Nanobody substitutions against a Clostridium Hpt domain

The target was an Hpt domain-containing protein from an unclassified Clostridium, possibly just one domain of it. The site was mostly helical, with a hydrophobic patch (Phe23, Leu29, Phe33, Phe37, Val68, Leu72), a stretch from His63 to Asn71, and charged residues including Lys36, Asp40, Lys66 and Glu79. Every structure and binding outcome here was computed, and none was measured.

Target sequence: MNENFKTALVEAGVDVEGSIRRFCGNEGLYEKFLMKFLADDNFDKMEPAFRDNDFDTALIAAHTLKGVSANLGINRVYEIASEIVNLIRNEKYEDAKGLYNNFENAYKEIYQIIEHEQR

Starting nanobody: QVQLQESGGGLVQAGGSLRLSCAASGTIYDFALKGWYRQAPGKEREFVAAILGGTFIEYADSVKGRFTISRDNAKNTVYLQMNSLKPEDTAVYYCAVFDFDERERKWYDYWGQGTQVTVSS

Numbering is sequential along each chain and follows no antibody scheme. Substituted residues always belong to the binder, and the residues they touch to the target.

The first variant changed Phe56 to Tyr in CDR2, where the ring lay against target Phe33, Lys36, Phe37, Asp40 and Val68. This seemed to enhance predicted affinity, and it became the best design so far. Tyrosine kept those contacts and added a hydrogen bond to Asp40, probably suiting a spot where hydrophobic surface meets an acid.

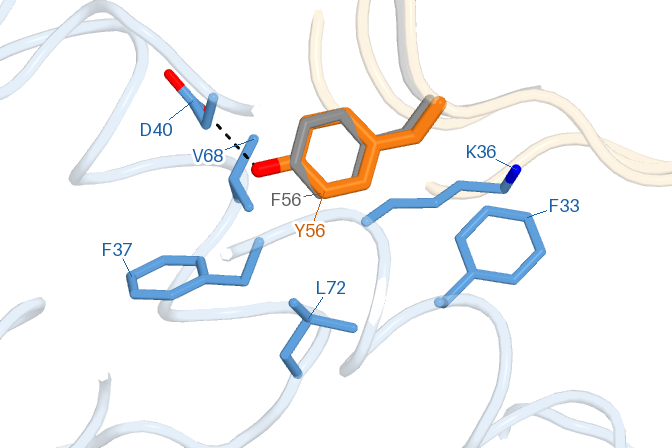
Phe56 to Tyr, with the old side chain gray, the new one orange, and target Phe33, Lys36 and Asp40 among the residues in blue. These views use one predicted model apiece and draw its polar contacts as dashes; the text goes by what most predictions agree on, which may be fewer bonds.

Next came Leu33 to Thr, Tyr56 to Ala, Ile57 to Ala and Arg105 to Tyr. Besides Tyr56's contacts, Leu33 had touched target Phe23, Ile57's backbone had bonded to Lys36, and Arg105 had paired with Glu79. This form performed far worse in prediction than the best design so far. Thr33 hydrogen-bonded to Asn71 but left Phe23, Ala56 reached only Phe33 and Lys36, and the bonds from 57 and 105 vanished, so several losses probably added up.

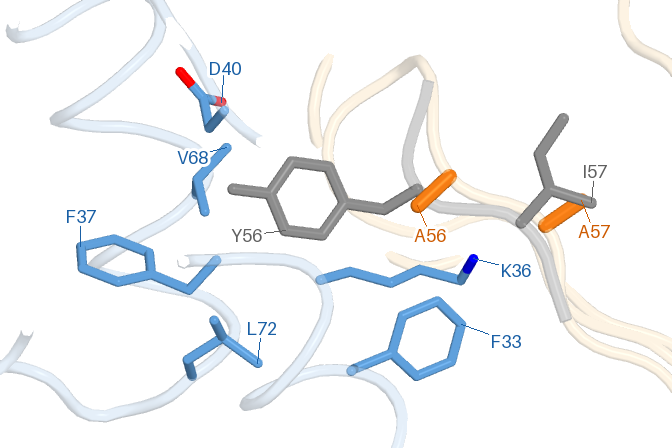
Tyr56 to Ala and Ile57 to Ala beside target Phe33, Lys36 and Phe37.

Another variant combined Tyr29 to Arg, Phe100 to Tyr, Glu102 to Ser and Arg105 to Ser. Tyr29 had met target His63 and Gly67, Phe100 Tyr78, Glu102 Lys66 and Tyr78, and Arg105 Glu79. Binding was expected to weaken sharply. Tyr100 only grazed Tyr78 and the others made no lasting contact, plausibly costing the grip on His63 along with CDR3's salt bridges.

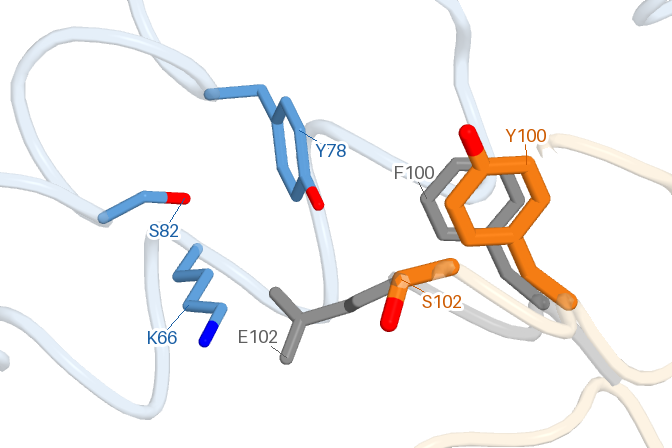
Glu102 to Ser and Phe100 to Tyr near target Lys66 and Tyr78.

Gly53, which had no stable partner, was then changed to Pro. That seemed to diminish predicted affinity. Proline reached target Gly67, but binder Tyr29 lost Gly67 and binder Phe31 traded Thr64 for Lys66. In these surroundings the rigid ring may have displaced CDR1.

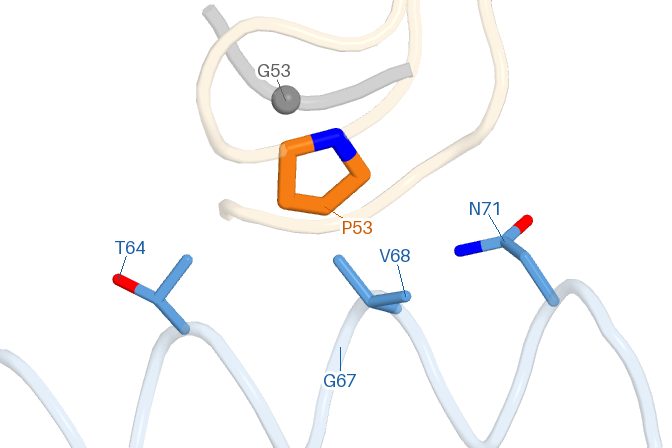
Gly53 to Pro near target Gly67 and Asn71.

Leu33 to Ile and Tyr56 to Asn altered the residues covering target Phe23 and the Phe33 to Asp40 region. The pair performed far worse in the model. Ile33 touched Asn71 but lost Phe23 and its backbone bond, while Asn56 merely brushed Phe33 and Lys36. A small polar amide was probably poor cover for this patch, though both changes could have contributed.

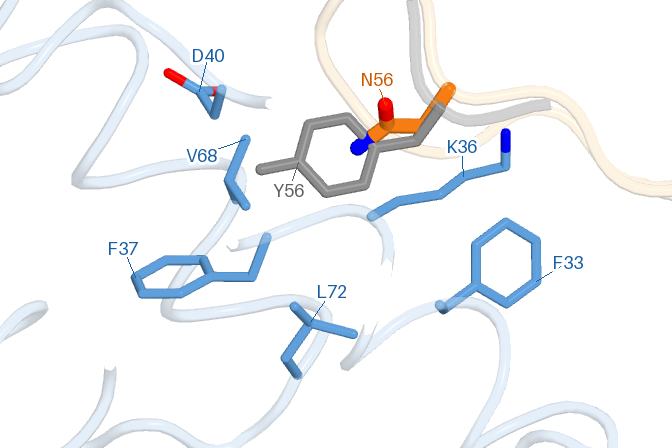
Tyr56 to Asn facing target Phe33, Lys36 and Asp40.

Leu33 to Val was paired with Glu102 to Ser, at positions that had bonded to target Asn71 and to Lys66 and Tyr78, respectively. Binding was expected to weaken. Val33 touched Phe23 and Asn71, and Ser102 touched Tyr78, but the hydrogen bonds and salt bridge were gone. Proximity alone apparently did not replace them.

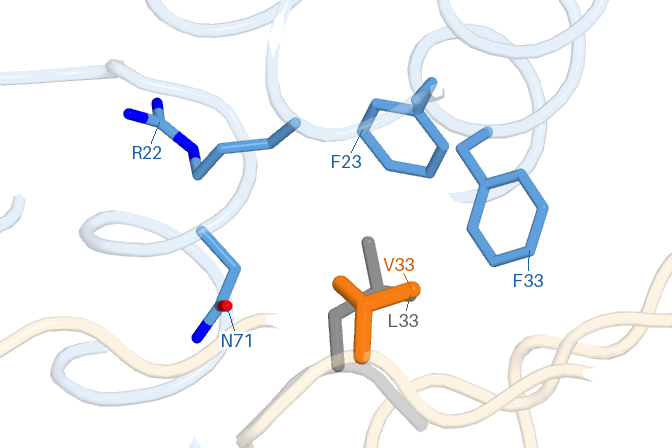
Leu33 to Val beside target Phe23 and Asn71.

Phe31 to Leu, Tyr56 to His, Phe100 to Ile and Arg105 to Gly followed. Phe31 had rested on target His63, Thr64 and Gly67 and bonded to Asn71 through its backbone, while the others had met the hydrophobic patch, Tyr78 and Glu79. The set seemed to diminish predicted affinity greatly. Leu31 lost Gly67 and Asn71, and Gly105 lost Glu79. His56 still bonded to Asp40 but missed Phe37 and Val68, so that bond did not by itself rescue the design.

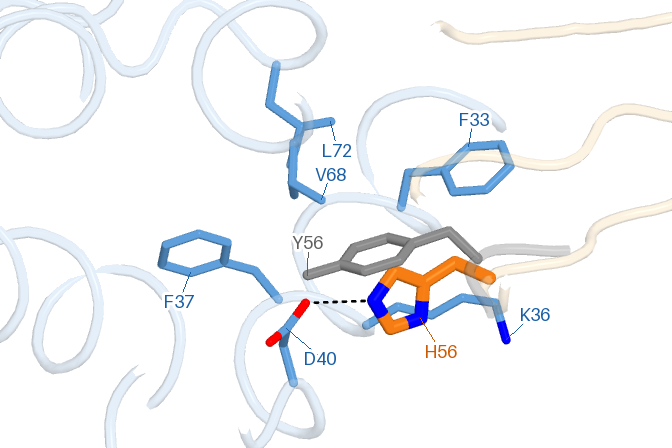
Tyr56 to His near target Phe37, Asp40 and Val68.

Phe31 to Leu was also tried with Gly53 to Pro, Tyr56 to Phe and Arg103 to Ser. Gly53 and Arg103 had lacked regular partners, whereas Phe31 had met the target's His63 stretch and Tyr56 had bonded to Asp40. This form performed worse in prediction. The Asp40 bond disappeared, and with Pro53 on Gly67, Leu31 shifted from His63 and Thr64 toward Lys66. Either effect might explain the drop.

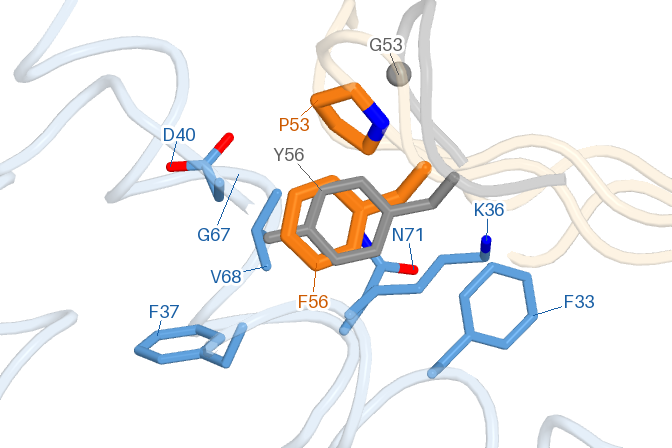
Tyr56 to Phe and Gly53 to Pro with target Asp40 and Gly67.

Then came Phe31 to Ile, Ala32 to Gly, Glu58 to Val and Trp107 to Val. Phe31 had bonded to target Asn71 and Ala32 had skimmed it. Glu58 had lain along Leu29, Lys32 and Phe33 and paired with Lys36, and Trp107 had covered Arg22, Ala70 and Asn71. Binding was expected to weaken greatly. The Lys36 salt bridge went, as did the backbone bonds from binder positions 31, 33 and 57, and Val107 kept only Arg22. The smaller side chains probably loosened both main anchoring regions.

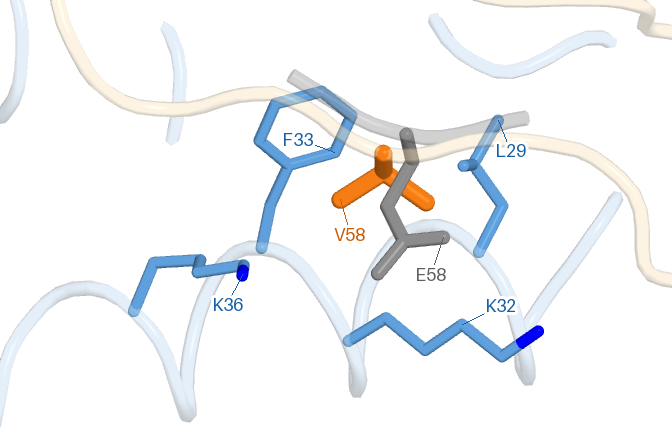
Glu58 to Val beside target Leu29, Lys32, Phe33 and Lys36.

Leu33 to Ser, Leu52 to Met, Tyr56 to Phe and Glu58 to Trp all bordered the hydrophobic patch, where Leu52 had touched target Phe33, Val68, Asn71 and Leu72. They seemed to diminish predicted affinity severely. Ser33 hardly reached Asn71, Met52 gained Phe23 but lost Val68 and Leu72, Phe56 left Phe33 and Phe37, and Trp58 could not pair with Lys36. Extra bulk apparently did not make up for fit and charge.

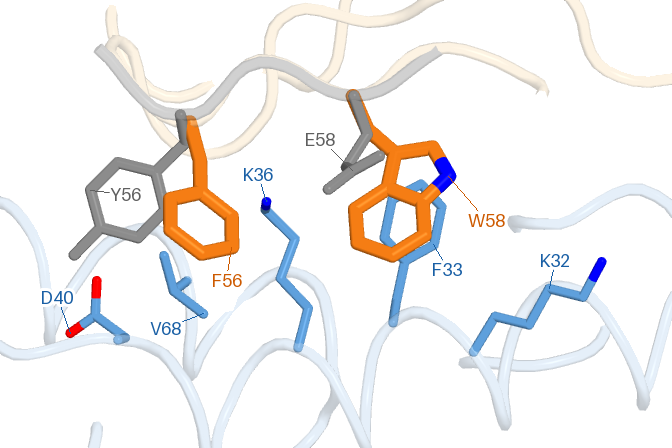
Tyr56 to Phe and Glu58 to Trp near target Lys36 and Asp40, with the old binder laid onto the new pose.

Tyr56 to Phe was next combined with Phe100 to Leu, at residues that had bonded to target Asp40 and touched Tyr78. This form was predicted to perform on a par with the best design so far, and was not kept. Both retained their packing, although the Asp40 bond and binder Arg105's salt bridge were lost. Either those bonds were modest contributors or Leu100 offset them.

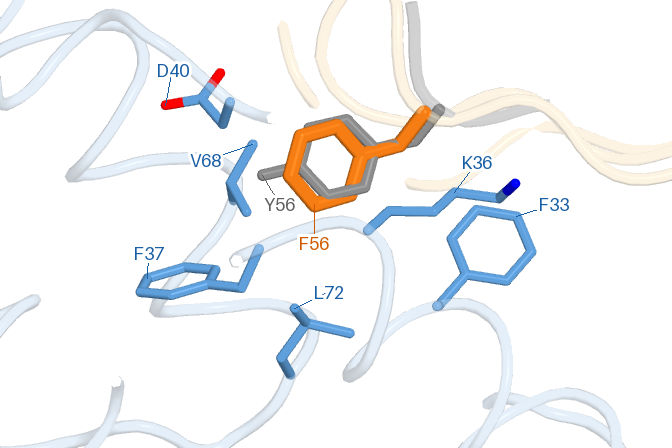
Tyr56 to Phe against target Phe33, Phe37 and Asp40.

Leu52 to Tyr, alone, replaced the side chain seated among target Phe33, Val68, Asn71 and Leu72. Binding was expected to weaken sharply. Tyrosine kept only Phe33 and Asn71, and binder residues 29, 31 and 50 lost contacts too. The ring was probably too large for this recess, and new salt bridges to target Lys32 did not compensate.

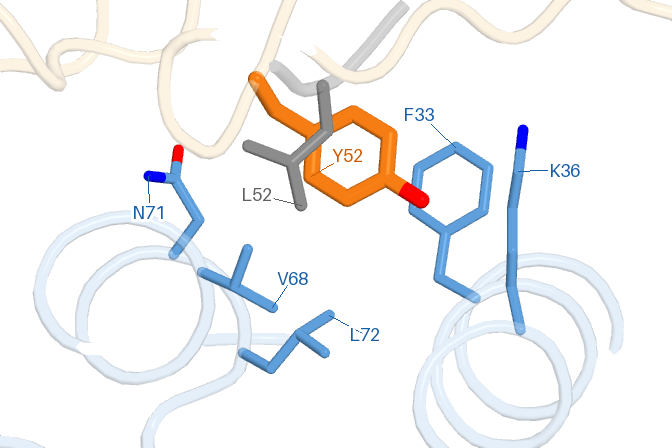
Leu52 to Tyr among target Phe33, Val68, Asn71 and Leu72.

Another set was Tyr29 to His, Ile57 to Leu, Phe98 to Tyr and Glu102 to Asp. The originals had contacted target His63 and Gly67, Lys36, Arg22 and Cys24, and Lys66 and Tyr78, respectively. It seemed to diminish predicted affinity. Only His29 lost its partners, making it the likeliest cause, though it was not tested alone.

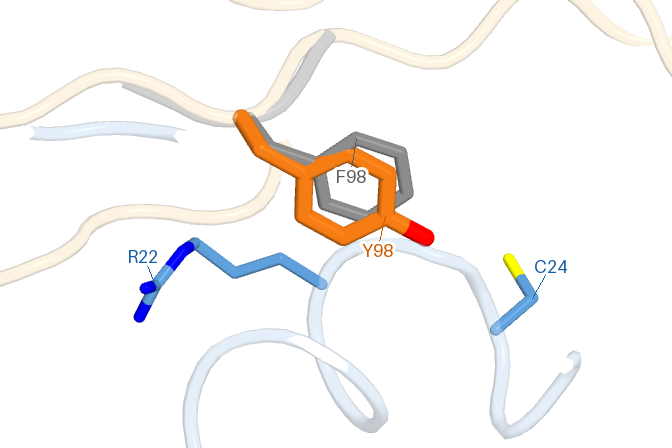
Phe98 to Tyr beside target Arg22 and Cys24.

Ala32, only just in reach of target Asn71, was changed to Ser. This form performed about as well in prediction as the best design so far, which stayed unchanged. Serine was equally peripheral, so its hydroxyl apparently had little to offer.

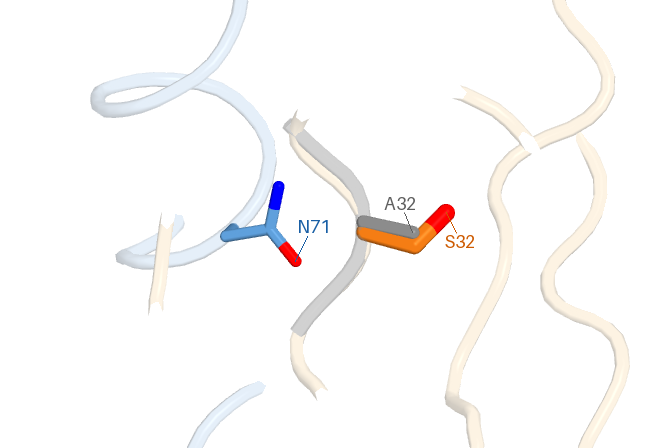
Ala32 to Ser near target Asn71.

Tyr29 to Phe and Phe31 to Leu altered the CDR1 pair lying on target His63 and Gly67, with Tyr29 hydrogen-bonded to His63. Binding was expected to strengthen, and this became the best design so far. Both kept their packing and Leu31 kept the backbone bond to Asn71, while the His63 bond went. A subtler improvement in fit is possible, but the contacts did not explain the gain.

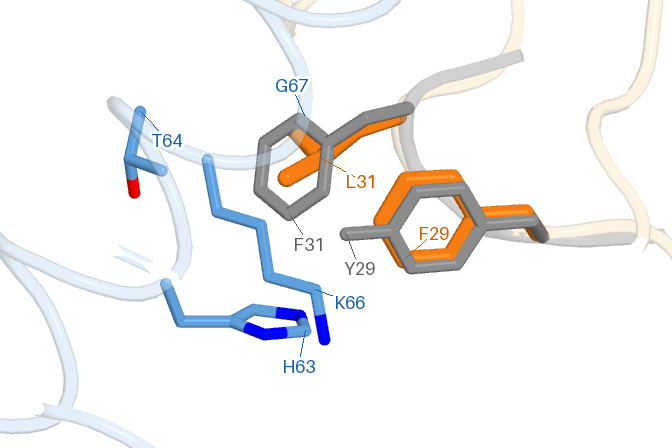
Phe31 to Leu and Tyr29 to Phe along target His63, Thr64 and Gly67.

On that background came Leu31 to Phe and Gly53 to Pro. Leu31 had covered target His63, Thr64 and Gly67, and Gly53 had been free. The pair seemed to diminish predicted affinity. Pro53 again took Gly67, binder Phe29 lost it, and Phe31 slid toward Lys66, resembling the earlier shifts in CDR1.

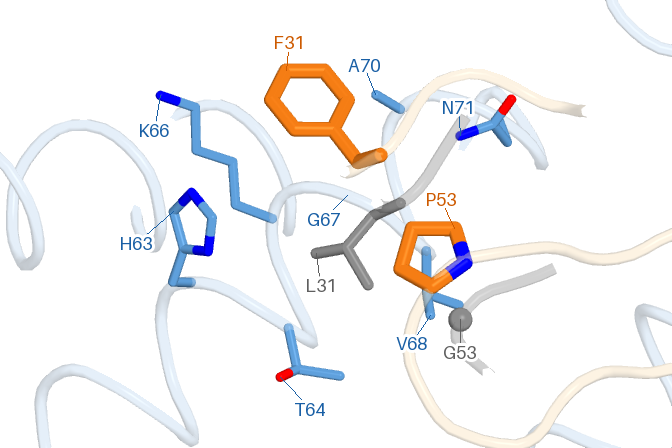
Leu31 to Phe and Gly53 to Pro near target His63, Lys66 and Gly67.

Gly53 to Pro was then joined by Leu52 to Ile, Thr55 to Gly and Phe100 to Ile. Leu52 had touched target Phe33, Asn71 and Leu72, Phe100 had touched Tyr78, and the other two had no lasting partners. This form performed better in prediction and became the best design so far. Ile52 kept leucine's contacts and Pro53 met Gly67, yet CDR1 lost packing and Ile100 scarcely reached Tyr78, so contacts did not account for the gain. Ile52 and flexible Gly55 may have helped the loop accommodate proline, but no substitution can be credited alone.

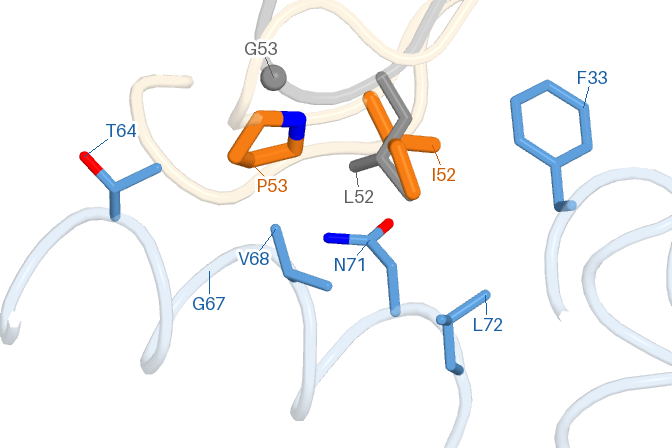
Leu52 to Ile and Gly53 to Pro beside target Phe33, Gly67 and Leu72.

Leu31 to Thr, Ala50 to Tyr, Ile57 to Glu and Trp107 to Glu followed. Leu31 and Ile57 had made backbone bonds to target Asn71 and Lys36, Ala50 had touched Phe33, and Trp107 had covered Arg22, Ala70 and Asn71. Binding was expected to weaken. The backbone bonds survived, Tyr50 added Phe23 and Leu29, and Glu107 paired with Arg21 and Arg22. However, binder Phe98, Arg105 and Trp111 lost contacts, suggesting that the new charges did not replace tryptophan's broad surface.

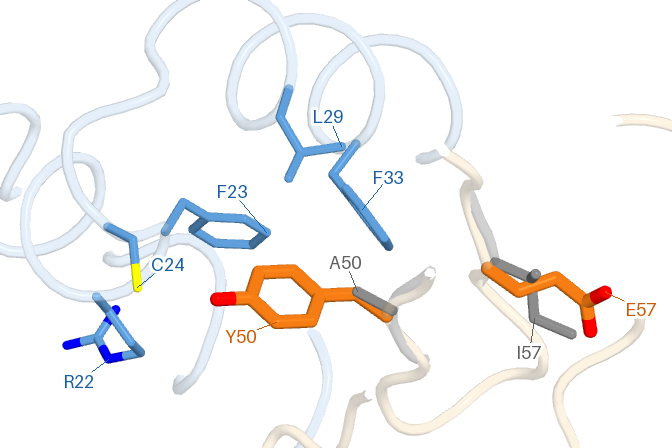
Ala50 to Tyr and Ile57 to Glu with target Phe23, Leu29 and Phe33.

The best design overall carried Tyr29 to Phe, Phe31 to Leu, Leu52 to Ile, Gly53 to Pro, Thr55 to Gly, Phe56 to Tyr and Phe100 to Ile. It was predicted to bind far better than the start, with a confidently modelled interface.

Final nanobody: QVQLQESGGGLVQAGGSLRLSCAASGTIFDLALKGWYRQAPGKEREFVAAIIPGGYIEYADSVKGRFTISRDNAKNTVYLQMNSLKPEDTAVYYCAVFDIDERERKWYDYWGQGTQVTVSS

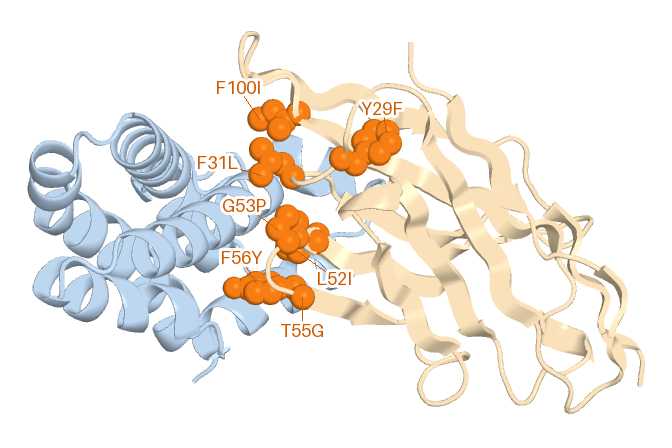
The final complex, with the target pale blue, the binder pale orange and side chains that differ from the start as orange spheres.

For this target, the predictions favored covering the hydrophobic patch with binder Leu33, Leu or Ile at 52, and a large aromatic at 56, preferably Tyr to reach target Asp40. They favored backbone bonds from binder 31 and 33 to target Asn71 and from 57 to Lys36. Around that core, the better designs kept Phe or Tyr at 29, Trp107, and the binder charges Glu58, Glu102 and Arg105 opposite target Lys36, Lys66 and Glu79, although that evidence came from combined substitutions. The changes to avoid were Tyr at 52, Pro53 without its accompanying substitutions, and sets that shrank 33, 56 or 107 or removed the charged side chains.